The target is large ribosomal subunit protein uL22 from Elusimicrobiota.

Target sequence: MEAKATAKFVRYTPRKVNQVLALIRNKKVEKTLEILSFLPKSTAVLVKKVLKSATANAGKFEDYSGLKVKEAWVGNGPILKRIRAGSKGRSMPIKKRTVHLTIIVTDASTYLRKK

Starting nanobody, numbered sequentially along the chain: DVQLVESGGGVVQPGGSLRLSCVASGYTFSLYSYGWYRQAPGKEREKVAHINPLDFTSYADSAKGRFTISRDESKNTVYLQMNSLRPEDTAAYYCRARNKETGSDYWGQGTLVTVSS

Here is the predicted structure of the unmutated complex.
Amino acid sequence: MEAKATAKFVRYTPRKVNQVLALIRNKKVEKTLEILSFLPKSTAVLVKKVLKSATANAGKFEDYSGLKVKEAWVGNGPILKRIRAGSKGRSMPIKKRTVHLTIIVTDASTYLRKK
Amino acid sequence: DVQLVESGGGVVQPGGSLRLSCVASGYTFSLYSYGWYRQAPGKEREKVAHINPLDFTSYADSAKGRFTISRDESKNTVYLQMNSLRPEDTAAYYCRARNKETGSDYWGQGTLVTVSS
């Protein structure tokens, strides 16, 4: 049993998020919450939000004991094209990159099931 | 140690609203599950609402649609918003904090809610 959630955002630094994701891979949800509690709130809030969505998709958000973070990664999303007003009244096109944070949770019992 | 101090109880008319607060002292507020329980005279204590570390909430059938549990990590405070109050909601209301990993289990002193005309 696996469940996935993905969040999209603009203007974020993948390096900082990837450092956090490396710490939480293969950890129980309980341990992941502990790790997040020691990290800067902005990154921790983002990761916790995606984790909550993934556990909800698993249908086990009220009893998440036995769930683990199986995979977590940051990927490229679509580039958003915008028009920016310049300081001398000129319009300038700009591109805003989007990135996706994905977390997959799995049931530890399914991980080792023999049936 | 965690200490829990409830407040916000009082006397209110049927159909009224109250907001209970539970201030938790201690360091790792975000790692606990919190619940509101109530006990009317002559009855057993019953769970009314629960919120876990992932902010998942659940409610007793008697509370669904009328009560809302929430928390504010910046204030180390758990709330119970009670709307459309009925005389049968009259009870002492207790805050409970649990950490399933450590086995910690703490109760507050309670706050009295009276719903009468």
């Amino acid at each position: 049993m696996e469940a996935k959630a993905t969040a999209k955002f603009v203007r974020y630094t993948p390096r900082k998020v990837n450092q956090v994701l490396a710490l939480i891979r293969n950890k129980k949800v309980e341990k992941t919450l502990e790790i997040l509690s020691f990290l800067p709130k902005s990154t921790a809030v983002l990761v916790k939000k995606v984790l909550k969505s993934a556990t909800a998709n698993a249908g086990k958000f009220e009893d998440y004991s036995g769930l683990k973070v199986k995979e977590a990664w940051v990927g490229n999303g679509p580039i958003l094209k915008r028009i920016r007003a310049g300081s001398k009244g000129r319009s300038m096109p700009i591109k805003k990159r989007t990135v996706h944070l994905t977390i997959i949770v799995t049931d530890a019992s399914t991980y080792l099931r023999k049936k | 140690d965690v200490q829990l101090v409830e407040s916000g109880g009082g006397v209110v008319q049927p159909g009224g609203s109250l907001r209970l607060s539970c201030v938790a002292s201690g360091y790792t507020f975000s790692l606990y599950s919190y619940g509101w329980y109530r006990q009317a005279p002559g009855k057993e204590r019953e769970k009314v609402a629960h919120i876990n570390p992932l902010d998942f909430t659940s409610y007793a059938d008697s509370a669904k649609g009328r009560f809302t549990i929430s928390r504010d990590e910046s204030k180390n405070t758990v709330y119970l918003q009670m709307n459309s109050l009925r005389p049968e909601d009259t009870a002492a209301y207790y805050c409970r904090a649990r950490n399933k990993e450590t086995g910690s289990d703490y109760w507050g002193q309670g706050t009295l809610v009276t719903v009468s005309s």

Every structure and binding outcome here is a computed prediction, and none has been measured in an experiment.

Against the starting design, His50Arg+Asn99Arg is predicted to make the nanobody a better binder. Neither original residue has a steady contact with the target. Arg50 in CDR2 now forms a salt bridge with target Glu62, while Arg99 in CDR3 only grazes target Glu34. Binder Asn52 also gains a hydrogen bond to the backbone of target Glu62, and binder Leu54 picks up packing against target Lys52. Long, positive side chains plausibly suit these acidic spots, though the credit cannot be divided between them. Both substitutions are carried forward.

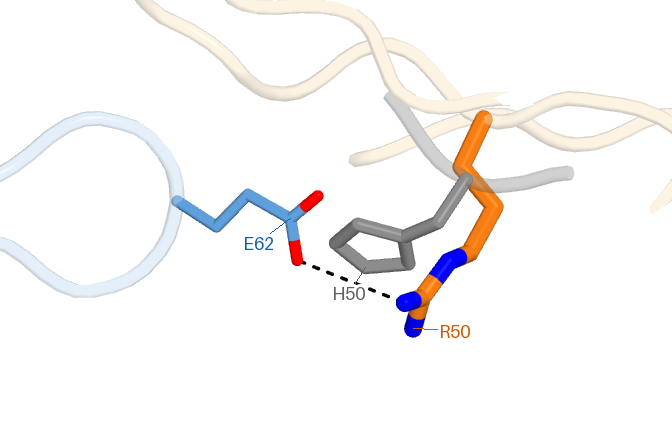
His50Arg beside target Glu62, with the old side chain in gray, the new one in orange and the target's residues in blue. In every panel, a dashed line is a polar contact in that particular model; the text goes by what most predictions agree on, which may be fewer bonds.

The Glu101Ser mutant looks like a wash in the prediction. Glu101 in CDR3 rests against target Glu30, putting like charges close together. Serine removes that pairing and hydrogen-bonds to Glu30 through its backbone and side chain, but binder Phe56 loses its packing on target Thr55. The gain and loss may offset each other, and Glu101 stays.

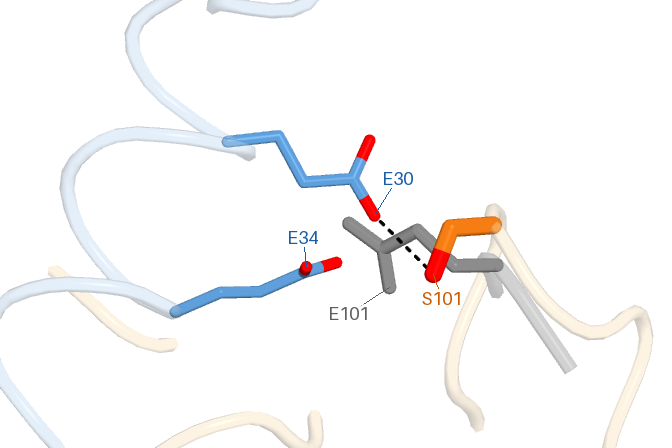
Glu101Ser with target Glu30 and Glu34.

For the binder carrying Leu54Asp+Arg99Gly, predicted association with the target is strongly disfavored relative to the best design so far. Leu54 in CDR2 lies against target Leu33, Leu51, Lys52, Thr55 and Tyr64, a largely nonpolar pocket, while Arg99 has only its glancing contact with target Glu34. The mutant cannot be placed on the target with confidence. Burying a carboxylate in that pocket would be costly, which makes Asp54 a likely cause, but Gly99 may contribute too. Neither is kept.

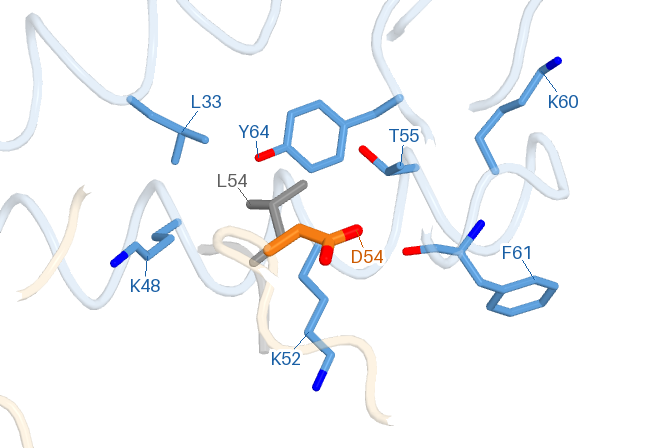
Leu54Asp, superposed on the earlier design's pose, with target Leu33, Lys52, Thr55, Phe61 and Tyr64 among the residues drawn.

Next to the best design so far, the Asp55Glu mutant is predicted to bind better. Asp55 in CDR2 makes only slight contact with target Lys52, whereas Glu55 hydrogen-bonds to it through the binder's backbone. Target Lys48 meanwhile loses its hydrogen bond with the backbone of binder Pro53 and its salt bridge with framework Glu73, but is also relieved of the nearby positive charge of framework Arg71. Since the new bond comes from the backbone, the longer side chain may help by letting the loop settle differently. Glu55 is carried forward.

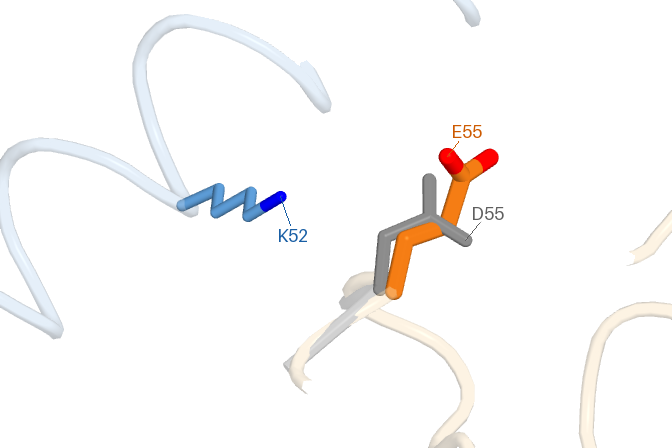
Asp55Glu beside target Lys52.

Phe56Met is expected to lower affinity for the target. Phe56 in CDR2 packs against target Lys52, Thr55, Ala56 and Phe61. Methionine reaches the same residues, and binder Pro53 even gains contact with target Leu33, so lost partners do not explain the drop. A flat, rigid ring probably fits this surface better than a flexible chain. Phe56 stays.

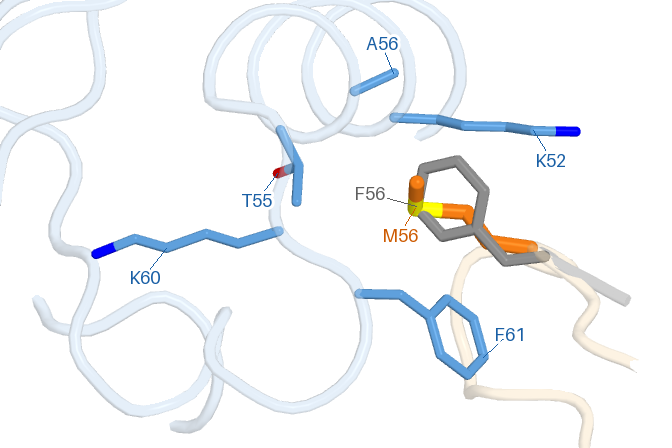
Phe56Met with target Lys52, Thr55, Ala56, Lys60 and Phe61.

The predicted outcome of Glu101Ser, now made in the design containing Glu55, is a loss of binding. Serine again removes the like-charge pairing with target Glu30, but this time it forms no hydrogen bonds there and merely brushes target Glu34. Binder Leu31 gains packing on target Ser37, and the backbone of binder Pro53 regains its bond to target Lys48. Giving up the Glu30 packing with nothing local to replace it may be the cost. The same substitution can evidently fare differently in a different background, and Glu101 is retained.

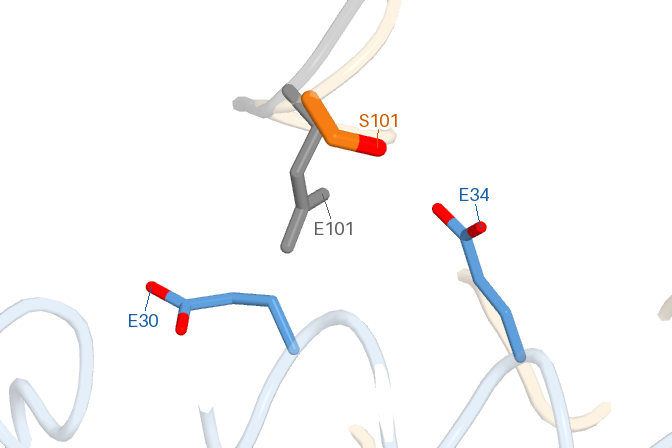
Glu101Ser in the Glu55 background, with target Glu30 and Glu34.

Against the best design so far, Leu54Ile+Arg99Val is predicted to leave a far poorer binder. In the parent, Leu54 fills its nonpolar pocket and Arg99 by now forms a salt bridge with target Glu34. The mutant yields no reliable binding pose. Valine cannot make that salt bridge, and isoleucine changes the shape presented to the pocket, but this mutant cannot separate the effects. Both are discarded.

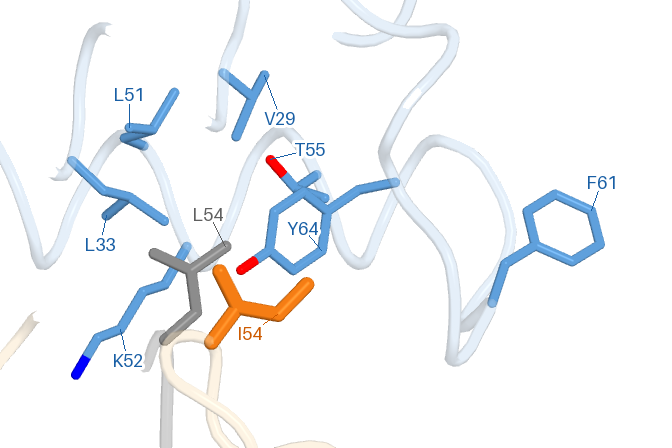
Leu54Ile from the double mutant, with target Val29, Leu33, Leu51, Lys52, Thr55, Phe61 and Tyr64.

The Leu54Ile mutant on its own looks like a large step backward in the prediction. Isoleucine keeps target Lys52, Thr55 and Tyr64 and adds Phe61, but no longer reaches Leu33 or Leu51. Binder Pro53 gains contact with target Tyr64, while binder Phe56 loses target Lys52. Isoleucine is as hydrophobic as leucine but branches closer to the backbone, so shape is the likely problem. This substitution alone is enough for a severe predicted loss, and Leu54 stays.

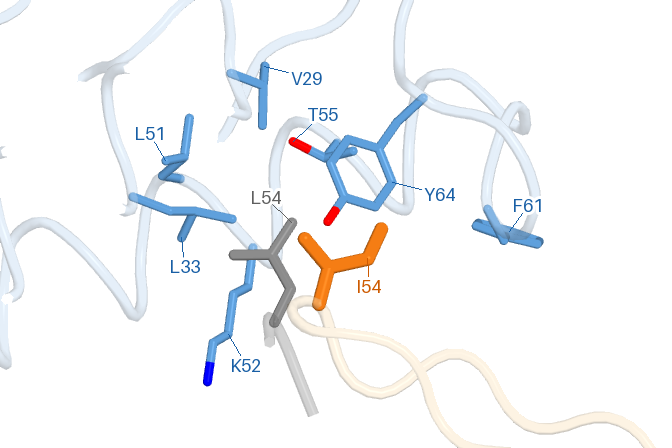
Leu54Ile alone, with target Val29, Leu33, Leu51, Lys52, Thr55, Phe61 and Tyr64.

For the binder carrying Thr28Ser, predicted association is on par with the best design so far. Thr28 in CDR1 only skims target Ser37. The smaller serine has no steady contact, and binder Leu31 packs against Ser37 instead. The threonine methyl group seems to matter little at this edge of the interface, and the substitution is not adopted.

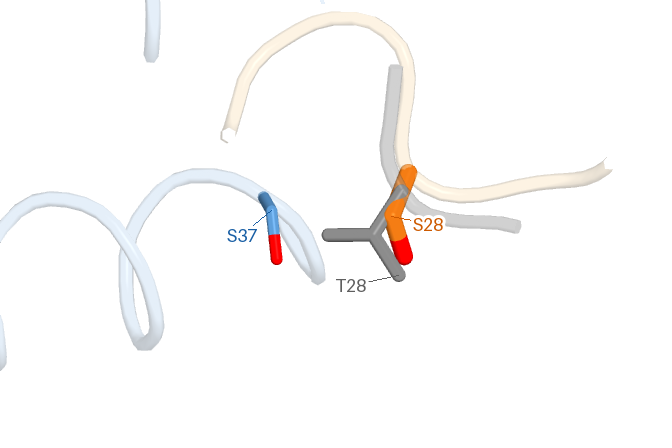
Thr28Ser near target Ser37.

Next to the best design so far, the Asn52Asp+Arg99Asn mutant is predicted to bind far worse. Asn52 in CDR2 hydrogen-bonds to the backbone of target Phe61, whereas Asp52 bonds to and packs against target Tyr64. Asn99 has no steady contact, so the salt bridge to target Glu34 is gone. Binder Ser58 also loses its hydrogen bond to target Glu62, and binder Glu101 its packing on target Glu30. Aspartate lacks the amide hydrogen-bond donor of asparagine, and together the substitutions make the binder more negative opposite an acidic surface. Either could contribute, and neither is kept.

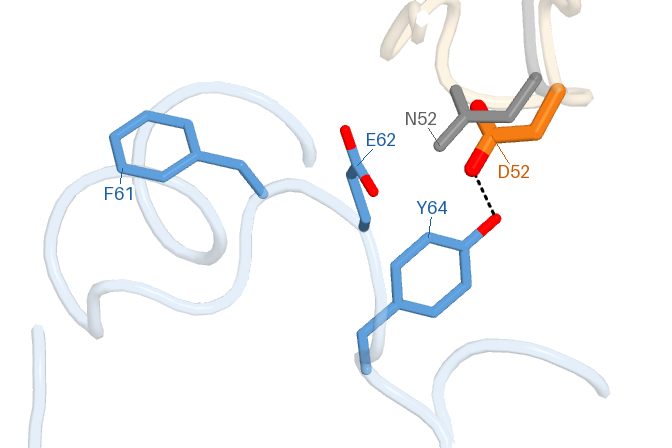
Asn52Asp with target Phe61, Glu62 and Tyr64.

Leu31Tyr is expected to lower affinity sharply. Leu31 in CDR1 sits against Leu33 and Glu34 on a target helix, and with tyrosine there the prediction finds no convincing pose. The larger, rigid ring may not fit against the helix, although there are no dependable new contacts to confirm this. Leu31 stays.

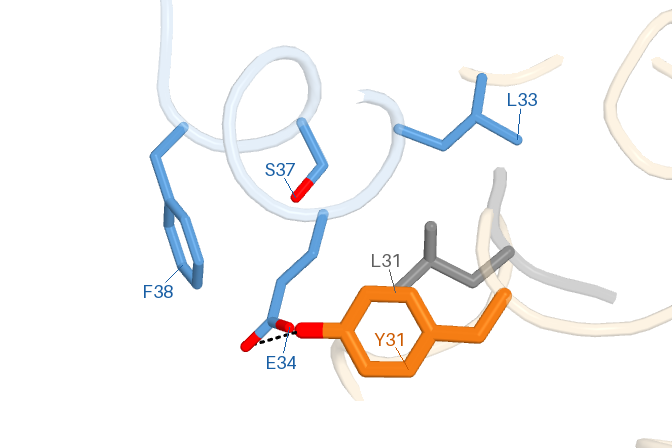
Leu31Tyr with target Leu33, Glu34, Ser37 and Phe38.

The predicted outcome of Glu101Lys is no real change in binding. Reversing the charge exchanges the contact with target Glu30 for a salt bridge with target Glu34. The backbone of binder Pro53 and the side chain of binder Glu73 re-engage target Lys48, and the Glu73 backbone hydrogen-bonds to target Lys41. These contacts look favorable and do not explain the flat result, though exposed salt bridges often add little because water competes for the charges. Glu101 is retained.

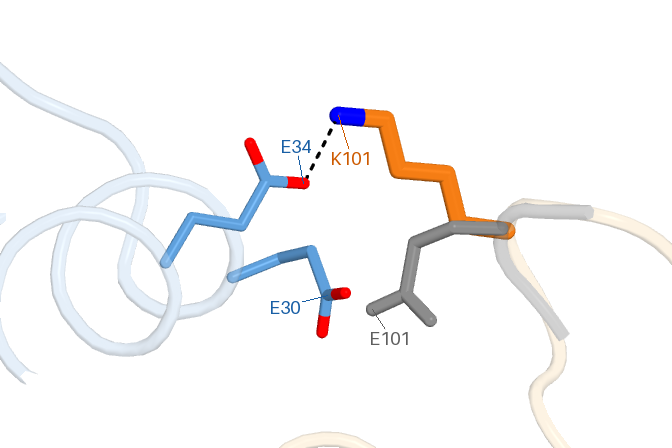
Glu101Lys with target Glu30 and Glu34.

Against the best design so far, Phe56Leu is predicted to leave a much poorer binder. Leucine still touches target Lys52, Thr55 and Phe61 but loses Ala56, and new packing of binder Pro53 on target Leu33 and Tyr64 does not compensate. Together with the methionine result, this suggests that the site needs the reach and broad face of an aromatic ring, with the shorter leucine the poorer stand-in. Phe56 stays.

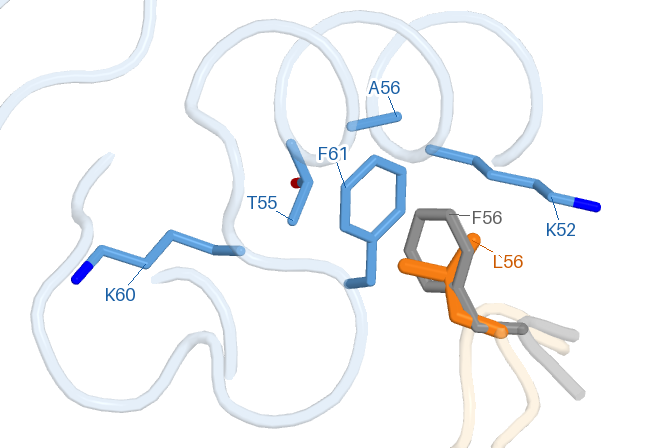
Phe56Leu with target Lys52, Thr55, Ala56, Lys60 and Phe61.

The Tyr34His mutant looks like an improvement in the prediction. Neither tyrosine nor histidine at this CDR1 position has a steady contact with the target. Elsewhere, binder Leu31 gains packing on target Ser37, and the salt bridge from binder Glu73 to target Lys48 returns, along with the like-charge approach of binder Arg71. The benefit is presumably indirect, perhaps because a smaller ring changes how the binding loops are supported. His34 is carried forward.

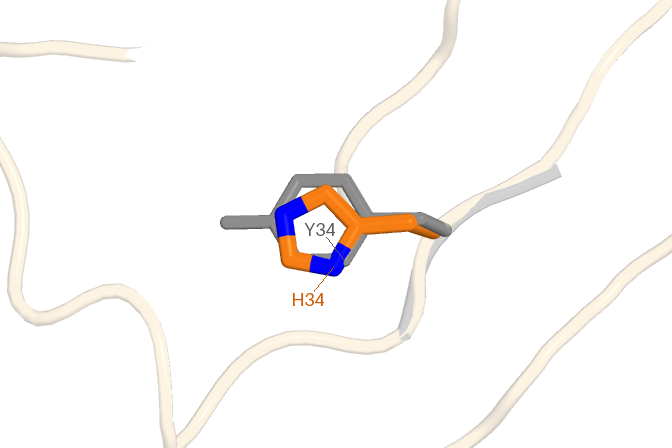
Tyr34His, with no target residue close enough to be drawn.

For the binder carrying Ser104Asp, predicted association matches that of the best design so far. This CDR3 position has no steady target contact as either serine or aspartate, so the added charge probably just faces solvent. Ser104 is left in place.

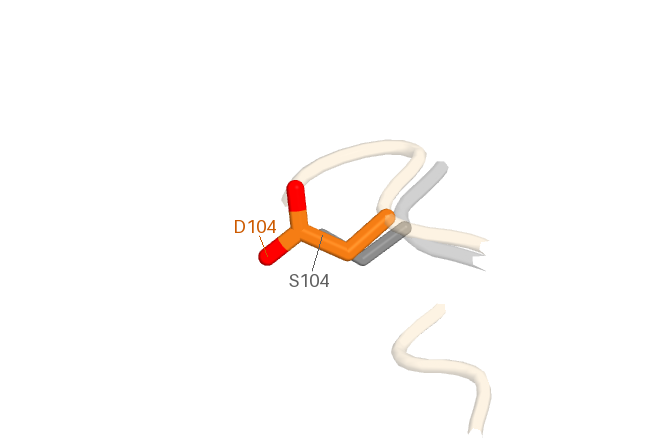
Ser104Asp, with no target residue near enough to show.

Next to the best design so far, the Leu54Met mutant is predicted to bind worse. Methionine preserves leucine's packing on target Leu33, Leu51, Lys52, Thr55 and Tyr64. The backbone of binder Pro53 gains a hydrogen bond to target Lys48, while binder Asn52 loses its bond to the backbone of target Glu62. Reaching the whole pocket may be why methionine costs less than isoleucine, and its flexibility may be why it still falls short of leucine. Leu54 stays.

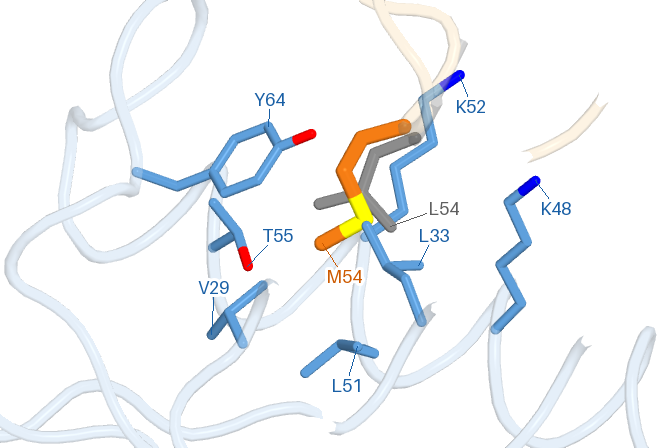
Leu54Met with target Val29, Leu33, Lys48, Leu51, Lys52, Thr55 and Tyr64.

Leu54Val is expected to lower affinity greatly. Valine keeps target Lys52, Thr55 and Tyr64 but, like isoleucine, misses Leu33 and Leu51. The surrounding contacts shift as well. Binder Glu55 trades its backbone bond to target Lys52 for a salt bridge, binder Arg71 comes close to that same positive charge, and binder Pro53 packs on target Tyr64. Binder Phe56 loses target Lys52, and binder Ser58 loses its bond to target Glu62. A short side chain branched near the backbone seems unable to anchor the loop, so Leu54 is retained.

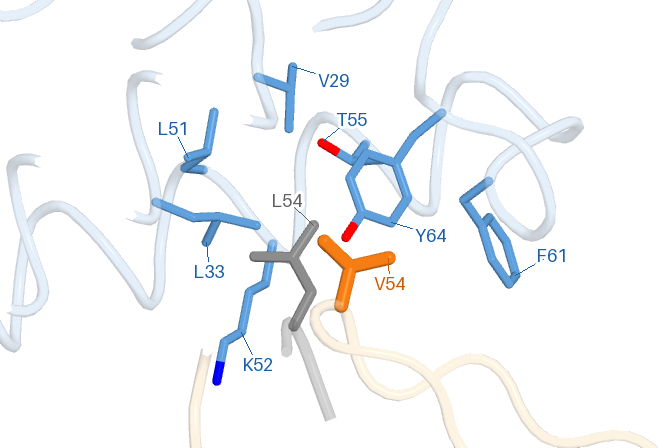
Leu54Val with target Val29, Leu33, Leu51, Lys52, Thr55, Phe61 and Tyr64.

The predicted outcome of Arg99Ser is a loss of binding. Arg99 forms a salt bridge with target Glu34, whereas the short, neutral serine makes no steady contact. With nothing else substituted, this result supports a contribution from the arginine itself, and suggests that its removal added to the losses of the double mutants. Arg99 stays.

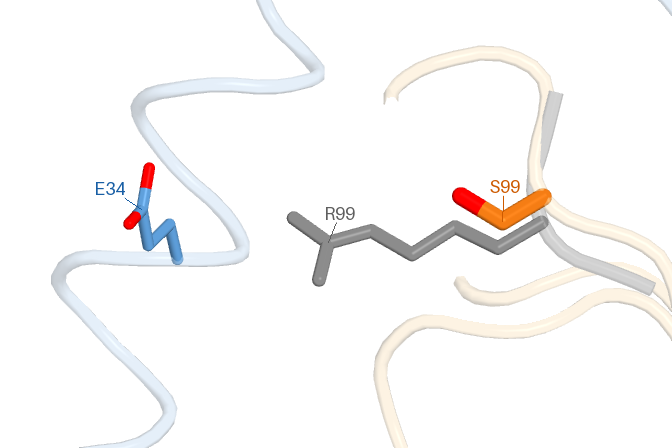
Arg99Ser near target Glu34.

The best design overall carries Tyr34His+His50Arg+Asp55Glu+Asn99Arg. It is predicted to bind far better than the starting nanobody, with moderate confidence in the modelled interface.

Final sequence: DVQLVESGGGVVQPGGSLRLSCVASGYTFSLYSHGWYRQAPGKEREKVARINPLEFTSYADSAKGRFTISRDESKNTVYLQMNSLRPEDTAAYYCRARRKETGSDYWGQGTLVTVSS

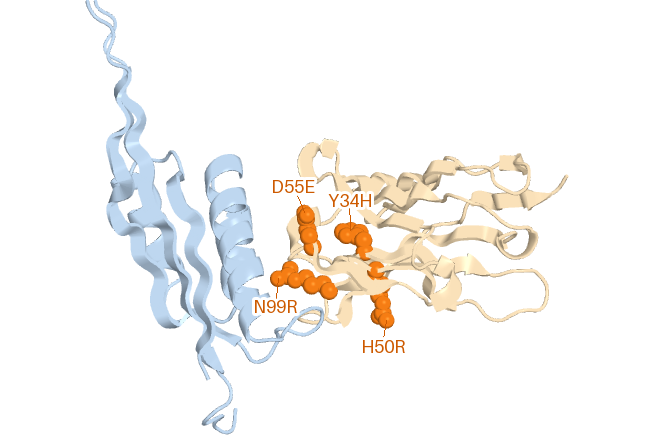
The whole final complex, with the target in pale blue, the binder in pale orange and the side chains that differ from the start as orange spheres.

On this target, the predictions favor a closely fitted hydrophobic core supplied by CDR2. Binder position 54 wants leucine, reaching target Leu33 and Leu51 as well as Lys52, Thr55 and Tyr64. Position 56 wants the ring of phenylalanine against target Lys52, Thr55, Ala56 and Phe61. In CDR1, Leu31 extends the packing across target Leu33, Glu34 and Ser37.

Around that core, the favored design has binder Asn52 bonding to the backbone of target Phe61 and Glu62, Ser58 bonding to target Glu62, and glutamate at 55 with its backbone engaging target Lys52. Binder position 99 is best served by a long, positive arginine facing target Glu34, and framework Glu73 pairs with target Lys48. His34 is favored without any steady target contact. Arg50 is retained, but it was never tested alone and its early salt bridge is absent from the final interface.

The predictions argue against isoleucine, valine or methionine at binder position 54, leucine or methionine at 56, tyrosine at 31 and short, neutral residues at 99. Aspartate at 52 or 54 is suspect, though each appears only in a double mutant. The substitutions tried at 28, 101 and 104 bring no predicted gain, even when they relieve the like-charge pairing with target Glu30, so preserving the fit of the core takes priority over tidying the charges at its edge.